# Engineering a minibinder against a VapC family toxin

The target is a VapC family toxin from a type II toxin-antitoxin system of Bryobacterales, possibly a single domain of the protein.

Target sequence: MQAFVLDVSACLPWCFEDEFSPLADQALDWAAEGSTLHFPAIWPLEIGNALHQAVRRQRITQEQAGRFLQELGNFLFHIHPPPDLFKLPTLLDLSRRHGLTVYDAAYLDLAMRLALPVATQDEALIRACTGVNVPLVGPTALPPE

Starting binder, 65 residues: MSAEDFLVYAYKVYPDIDDEEFFRELREFVRETFERNPNLTRAQMKILLAAFYIRFMRRVRRRAR

The predicted pose of the binder on its target:
């Protein structure tokens, strides 16, 4: 049974009918087989904001957003606690070394600590994962950099 | 748990779905699932149903556009 760190960019296509993402489809396959989804503490706010914005733009209805959250709750998952203040310098260092926002660095840090692959469509996070040999979910090719 | 228990659960969770194609495809999915895993647990059922629902509803919404 697999486990992986799931970025918002890799699960939002599950909700949007006009997004085709082989990576998101593979992540959904793993979740459906009982893989455990791991999230940093920022993730619930990120998904909440993304769904809120999608409703505001009339991309989905409020009922559809609520239903999607209910279905997400049926998967196996762990939302990890935020770093305490004394661990924050480690996260800032990771951000500087890899050119990441602190939010993206939280995903990378979690994946490194758990030795798990990352599911993401974020180019910066993809490059950072590749740079430190954190495996990526799906067929996402590395950009030329 | 049994294939019928899976279907009863799905009817309870999705009372507002009145889509014959949904339940036809769900019955086939359940049959195939239990052929591969006769000892399916309730936790596994909830996961599989959630993934099935997500995939189906994306397809329906895509066709409606």
């Amino acid at each position: 049974m697999q486990a992986f760190v799931l970025d918002v960019s890799a699960c939002l296509p599950w909700c949007f009918e006009d997004e085709f993402s082989p990576l998101a489809d593979q992540a959904l396959d793993w979740a459906a087989e009982g893989s455990t989804l791991h999230f940093p503490a920022i993730w619930p706010l990120e998904i909440g904001n993304a769904l809120h914005q999608a409703v505001r733009r009339q991309r989905i209805t409020q009922e559809q957003a609520g239903r999607f959250l209910q279905e997400l709750g049926n998967f196996l998952f762990h939302i990890h606690p935020p770093p305490d203040l004394f661990k924050l310098p480690t996260l800032l260092d990771l951000s500087r070394r890899h050119g990441l926002t602190v939010y993206d660095a939280a995903y990378l840090d979690l994946a490194m600590r758990l030795a798990l692959p990352v599911a993401t469509q974020d180019e910066a996070l993809i490059r950072a994962c590749t740079g430190v040999n954190v495996p990526l979910v799906g067929p996402t090719a590395l950009p030329p950099e | 748990m049994s294939a019928e228990d899976f279907l009863v659960y799905a009817y309870k969770v999705y009372p507002d779905i009145d889509d014959e194609e949904f339940f036809r495809e769900l019955r086939e999915f359940v049959r195939e699932t239990f052929e591969r895993n006769p000892n399916l647990t309730r936790a596994q059922m909830k996961i599989l149903l959630a993934a099935f629902y997500i995939r189906f509803m994306r397809r329906v919404r895509r066709r409606a556009r």

The target's site has a nonpolar middle formed by W14, L28, A32 and F75. Acidic target residues E17, D25 and D29 border it, as do R67, E71 and N74. The binder lays its third helix across this surface, and its loop residue Y14 meets target R67 and E71.

All structures and outcomes here come from computational prediction, and none from experiment. Each round makes replacements in the parent sequence, the best binder so far.

1. The predicted grip of the L48H+R55E variant loosens sharply. In the parent's third helix, L48 only grazes target A32, while R55 rests on target L28 and forms a salt bridge with target D29. The variant cannot be placed reliably on the target. A glutamate facing an aspartate plausibly turns attraction into repulsion, although the histidine may share the blame. The parent sequence stands.

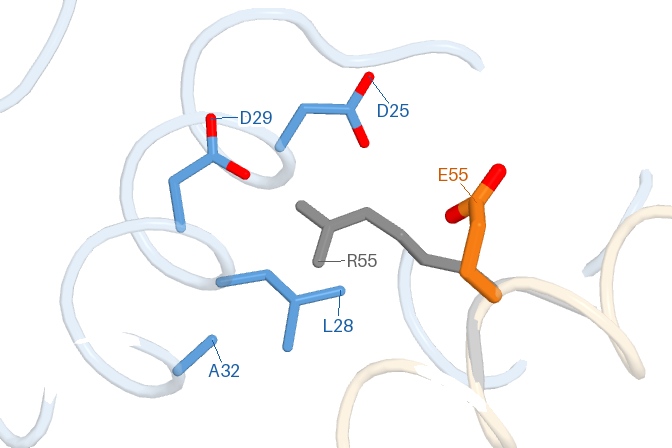
R55E is overlaid on the parent's pose near target D25, L28, D29 and A32, with the old side chain gray, the new one orange and target residues blue. Here and below, any dashes link polar atoms that lie close in one sampled model; the text follows the consensus of the predictions, so the two can differ.

2. The predicted affinity conferred by A50S+R61K exceeds that of the parent sequence. Binder S50 keeps alanine's packing against target E71 and F75 and adds hydrogen bonds to target N74 and to the side chain and backbone of E71. Binder K46 also comes to rest on target N74. Farther along the helix, K61 keeps the hydrogen bond to the backbone of target C15 but loses arginine's packing and salt bridge with target E17. The small hydroxyl seems the likelier source of the gain, though it is not tested alone. Both replacements are carried forward.

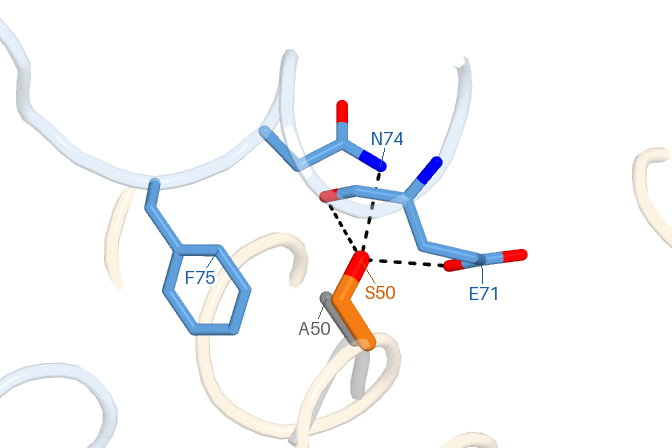
A50S is shown with target E71, N74 and F75.

3. K46F+L48V+Y53D+R55N reads as a large loss for predicted binding. In the parent's third helix, K46 touches target N74, L48 brushes target A32, Y53 lies against target R67 and E71, and R55 pairs with target D29. No dependable pose emerges for the variant. Placing an acid beside target E71 and removing the charge opposite D29 are both plausible causes, but the effects cannot be separated. None of the replacements is kept.

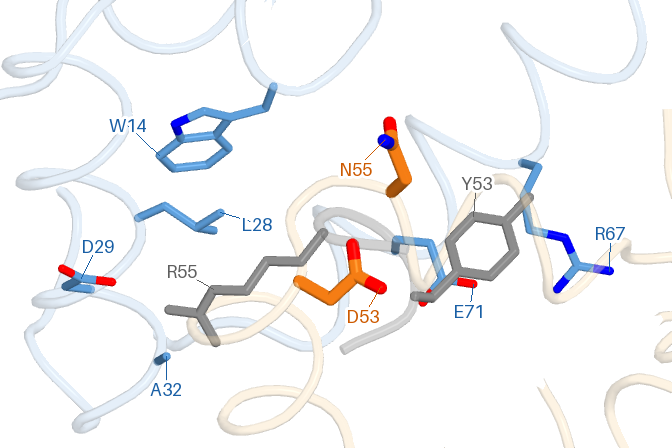
R55N and Y53D are superimposed on the parent's pose beside target W14, L28, D29, A32, R67 and E71.

4. Consider D16K+S50N, which is predicted to hurt binding severely. Binder D16 lies in a loop with no lasting target contact, whereas S50 hydrogen-bonds to target E71 and N74. The variant's placement is uncertain. Asparagine may be too bulky for a position that accepts alanine and serine, though the charge reversal in the loop could also matter. The parent is unchanged.

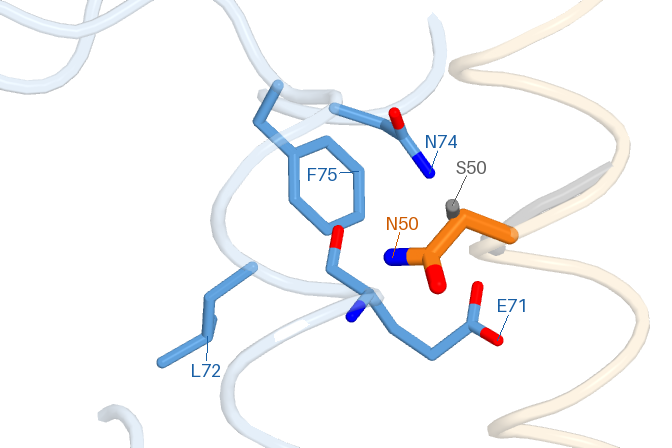
S50N is laid onto the parent's pose near target E71, L72, N74 and F75.

5. The binder with R58L is a weaker predicted hit than the parent sequence. Binder R58, late in the third helix, lies on target W14, hydrogen-bonds to the backbone of target P13 and pairs with target D25. Leucine instead packs against target W14, C15 and E17. Some contacts form near target L28 and A32, but binder K46 leaves target N74 and binder S50 loses its bond to the backbone of target E71. In this background the new packing apparently falls short of repaying the losses, and arginine stays.

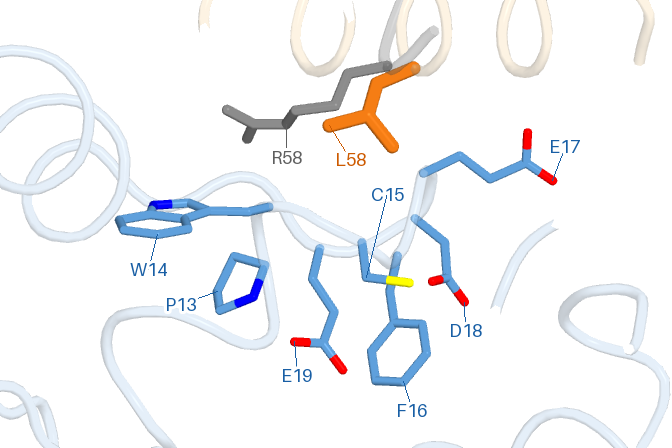
R58L is shown with the target stretch from P13 to E19.

6. For R58H, the computed verdict is strongly destabilizing for binding. Histidine gives up arginine's contacts with target P13, W14 and D25, and instead touches target E17 and hydrogen-bonds to the backbone of target E19. Leucine at least stays on target W14, which may explain why this short, polar ring fares worse. It is discarded.

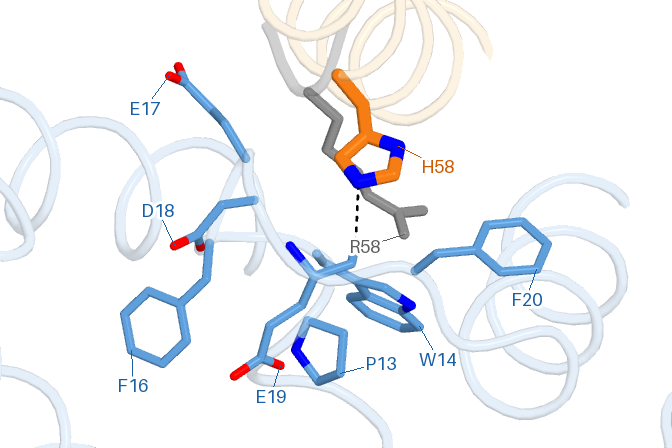
R58H is shown near target P13, W14, F16, E17 and E19.

7. With T33H+M57L+K61R+A64R, the modelled grip loosens greatly. Binder position 33, in the second helix, and positions 57 and 64, in the third, make no persistent target contact before or after. Binder R61 regains packing and a salt bridge with target E17, while S50 loses its bond to the backbone of target E71. These contacts do not account for so large a fall. The parent is retained.

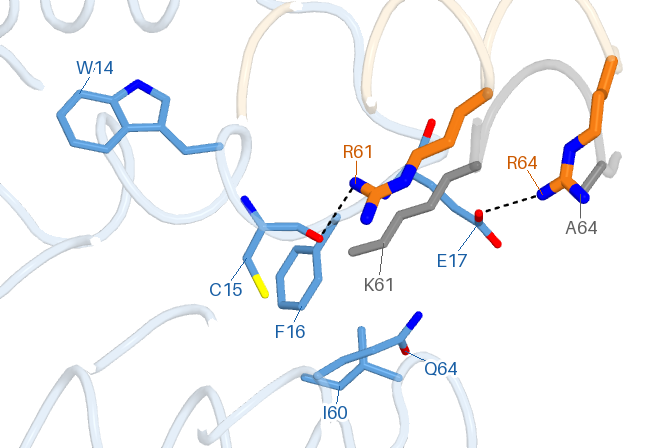
K61R and A64R are shown with target W14, C15, F16, E17, I60 and Q64.

8. The affinity expected from I47A surpasses that of the parent sequence. In the binder's third helix, isoleucine touches target A32, F75 and L76, and alanine keeps only A32 and F75. Its neighbors gain, however: binder L48 settles on target A32, A51 reaches target L28, and R55 hydrogen-bonds to the backbone of target D25. A smaller side chain probably lets the helix seat more closely. A47 joins the parent.

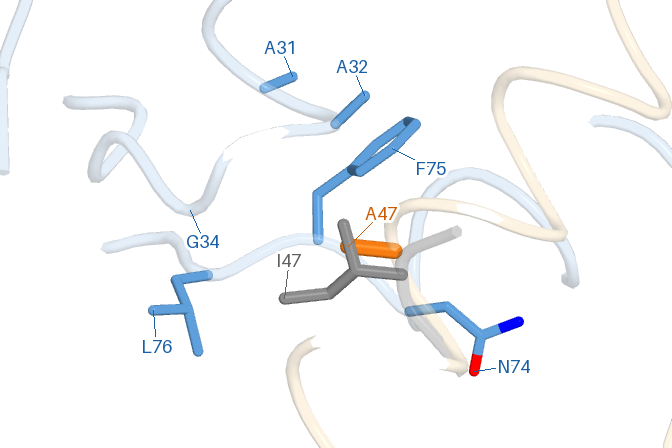
I47A is shown with target A31, A32, F75 and L76.

9. K61R on its own amounts to a gain for predicted binding. In the current parent, K61 merely leans on target E17. Arginine keeps that contact and adds a salt bridge to it, plus a hydrogen bond to the backbone of target C15. Its broad guanidinium group seems suited to engaging both at once. The starting residue is thus restored and kept, and suspicion for round 7 shifts toward the accompanying replacements.

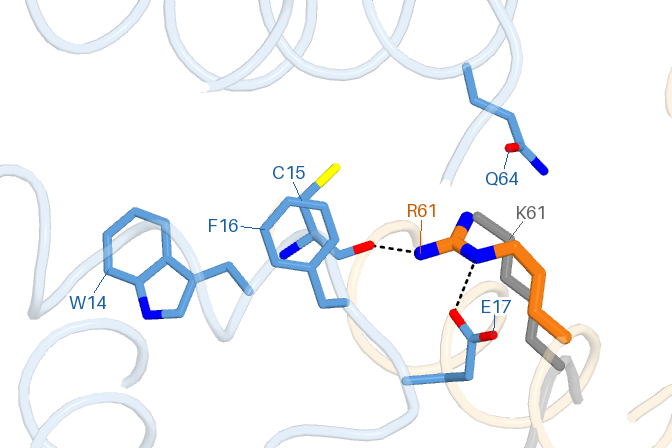
K61R is shown with target W14, C15, F16, E17 and Q64.

10. Take K46A, which hurts modelled binding. Both lysine and alanine touch target N74 from the third helix, so the contacts offer no clear explanation. The longer chain or its positive charge may contribute something that alanine cannot. Lysine remains.

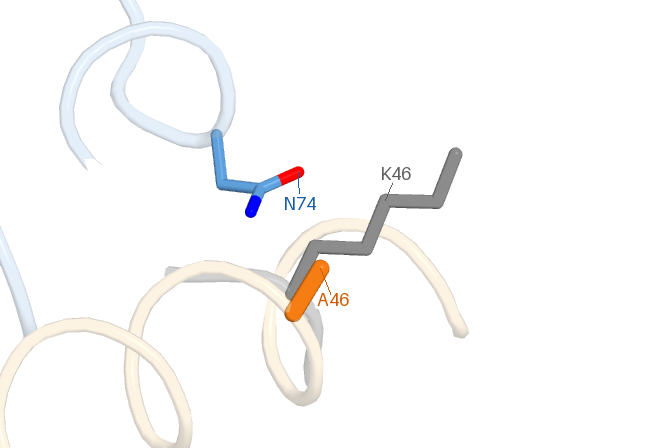
K46A is shown beside target N74.

11. The binder carrying Y53K is predicted to be a much weaker hit than the parent sequence. Tyrosine spans target R67 and E71, whereas lysine contacts only E71, forming a salt bridge. Binder D16 also pairs with target R67, but binder Y14 and I54 lose their packing on target E71, and S50 loses a hydrogen bond to it. The ring seems to support a set of contacts worth more than the new charge pairs. Tyrosine is retained.

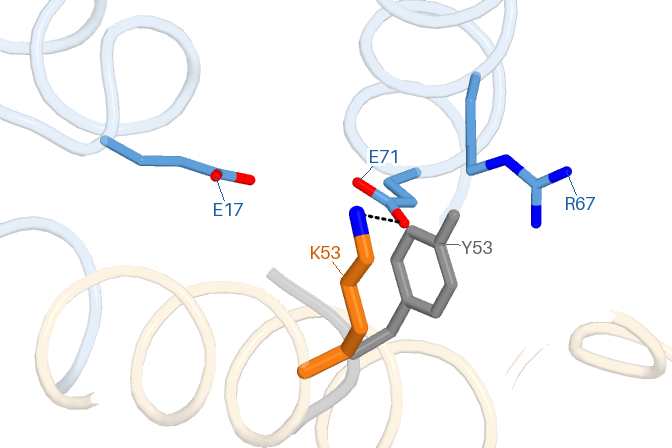
Y53K is shown with target E17, R67 and E71.

12. R58L, made in the present parent, is computed to be about neutral for binding. Arginine here lies on target W14 and pairs with target D25, but lacks its earlier bond to target P13. Leucine covers target W14, F16 and E17, and binder R62 gains a hydrogen bond to the backbone of target E19. Unlike in round 5, binder K46 and S50 keep their contacts, which may be why the trade is now even. The parent keeps R58.

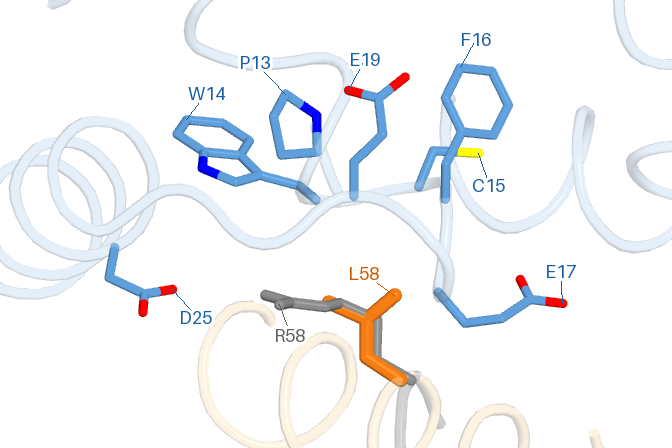
R58L is shown with target P13 through E17, E19 and D25.

13. The Y53W variant's predicted grip on the target loosens. Tryptophan lies against target R67 and E71 as tyrosine does, but binder I54 loses contact with E71. The larger ring may disturb its neighbor, suggesting that size matters here along with aromatic character. Y53 stays.

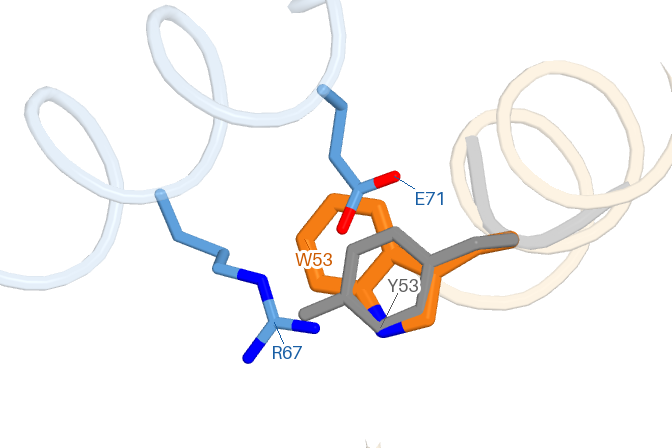
Y53W is shown with target R67 and E71.

14. The computed affinity of L48K+I54M trails that of the parent sequence. Binder K48 exchanges leucine's packing on target A32 for a salt bridge with target E33. At the center of the interface, binder M54 keeps target W14, E71 and F75, leaves L28 and reaches F68 and L72. Meanwhile binder A51 loses target A32, and R58 shifts from target W14 to F16 and E17. This round alone cannot assign the loss, and the pair is set aside.

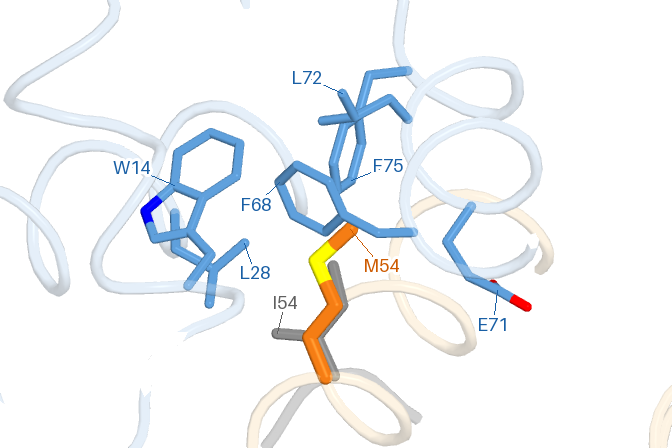
I54M is shown among target W14, L28, F68, E71, L72 and F75.

15. L48K alone is a loss for predicted binding. Packing on target A32 again gives way to a salt bridge with target E33. A charge pair at the rim competes with water and is probably worth less than leucine's nonpolar contact. This replacement could therefore explain round 14 without any harm from methionine. Leucine is kept.

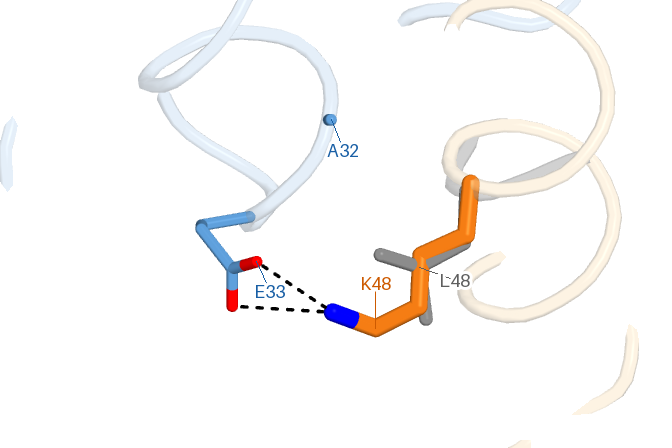
L48K is shown with target A32 and E33.

16. Now consider D19S+A43T+I54M+R58L, which is predicted to help binding. Binder position 19, in a loop, has no stable target contact with either residue. Early in the third helix, A43 only skims target N74, whereas T43 rests on target L76. Binder M54 trades target L28 for F68 while keeping W14, E71 and F75. Binder L58 gives up the salt bridge with target D25 and lies along target W14, C15, F16 and E17. In addition, binder R61 reaches target Q64, and R62 bonds to the backbone of target E19. Methionine and leucine may form a joint nonpolar patch over target W14, but no single replacement can be credited. All are adopted.

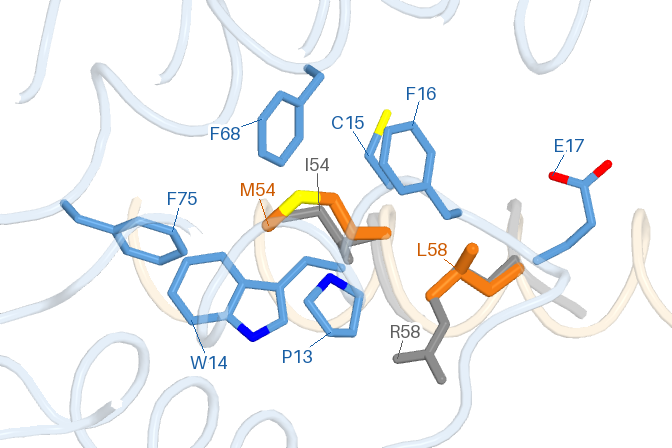
R58L and I54M are shown with target P13 through E17, F68 and F75.

The best design is that of round 16. It differs from the start by D19S+A43T+I47A+A50S+I54M+R58L and is predicted to bind far better, with a confidently modelled interface.

Final sequence: MSAEDFLVYAYKVYPDIDSEEFFRELREFVRETFERNPNLTRTQMKALLSAFYMRFMLRVRRRAR

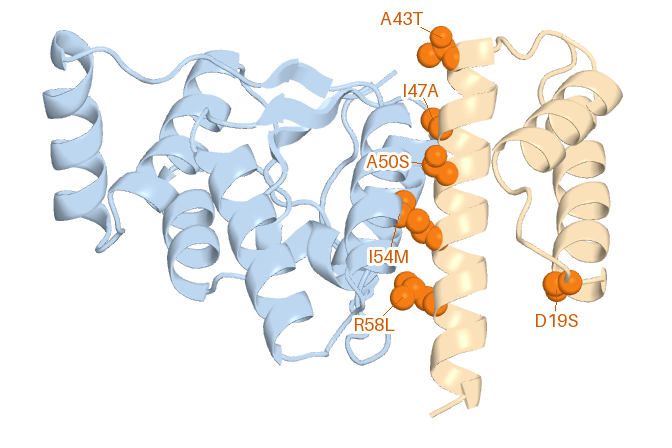
The whole final complex is shown with the target pale blue, the binder pale orange and side chains that differ from the start as orange spheres.

The predictions favor a closely seated helix with a nonpolar center and polar flanks. Small binder residues suit the surface around target A32 and F75: alanine at 47, and serine at 50 to bond with target E71 and N74. Leucine is preferred to lysine at binder 48, lysine to alanine at 46, and tyrosine to lysine or tryptophan at 53, where it joins binder Y14 against target R67 and E71. Binder M54 and L58 cover target W14, though they are favored only in combination with T43 and S19, and L58 alone is neutral or worse. Binder arginines meet the acidic border, R55 at target D29 and R61, R62 and R65 around target E17, with R61 the best supported by a single replacement.

The predictions disfavor histidine at binder 58, bulk at 47, and salt bridges gained at the expense of packing at 48 or 53. Less certainly, since the evidence comes from combined replacements, they also disfavor asparagine at 50, an acid at 53 and loss of the positive charge at 55.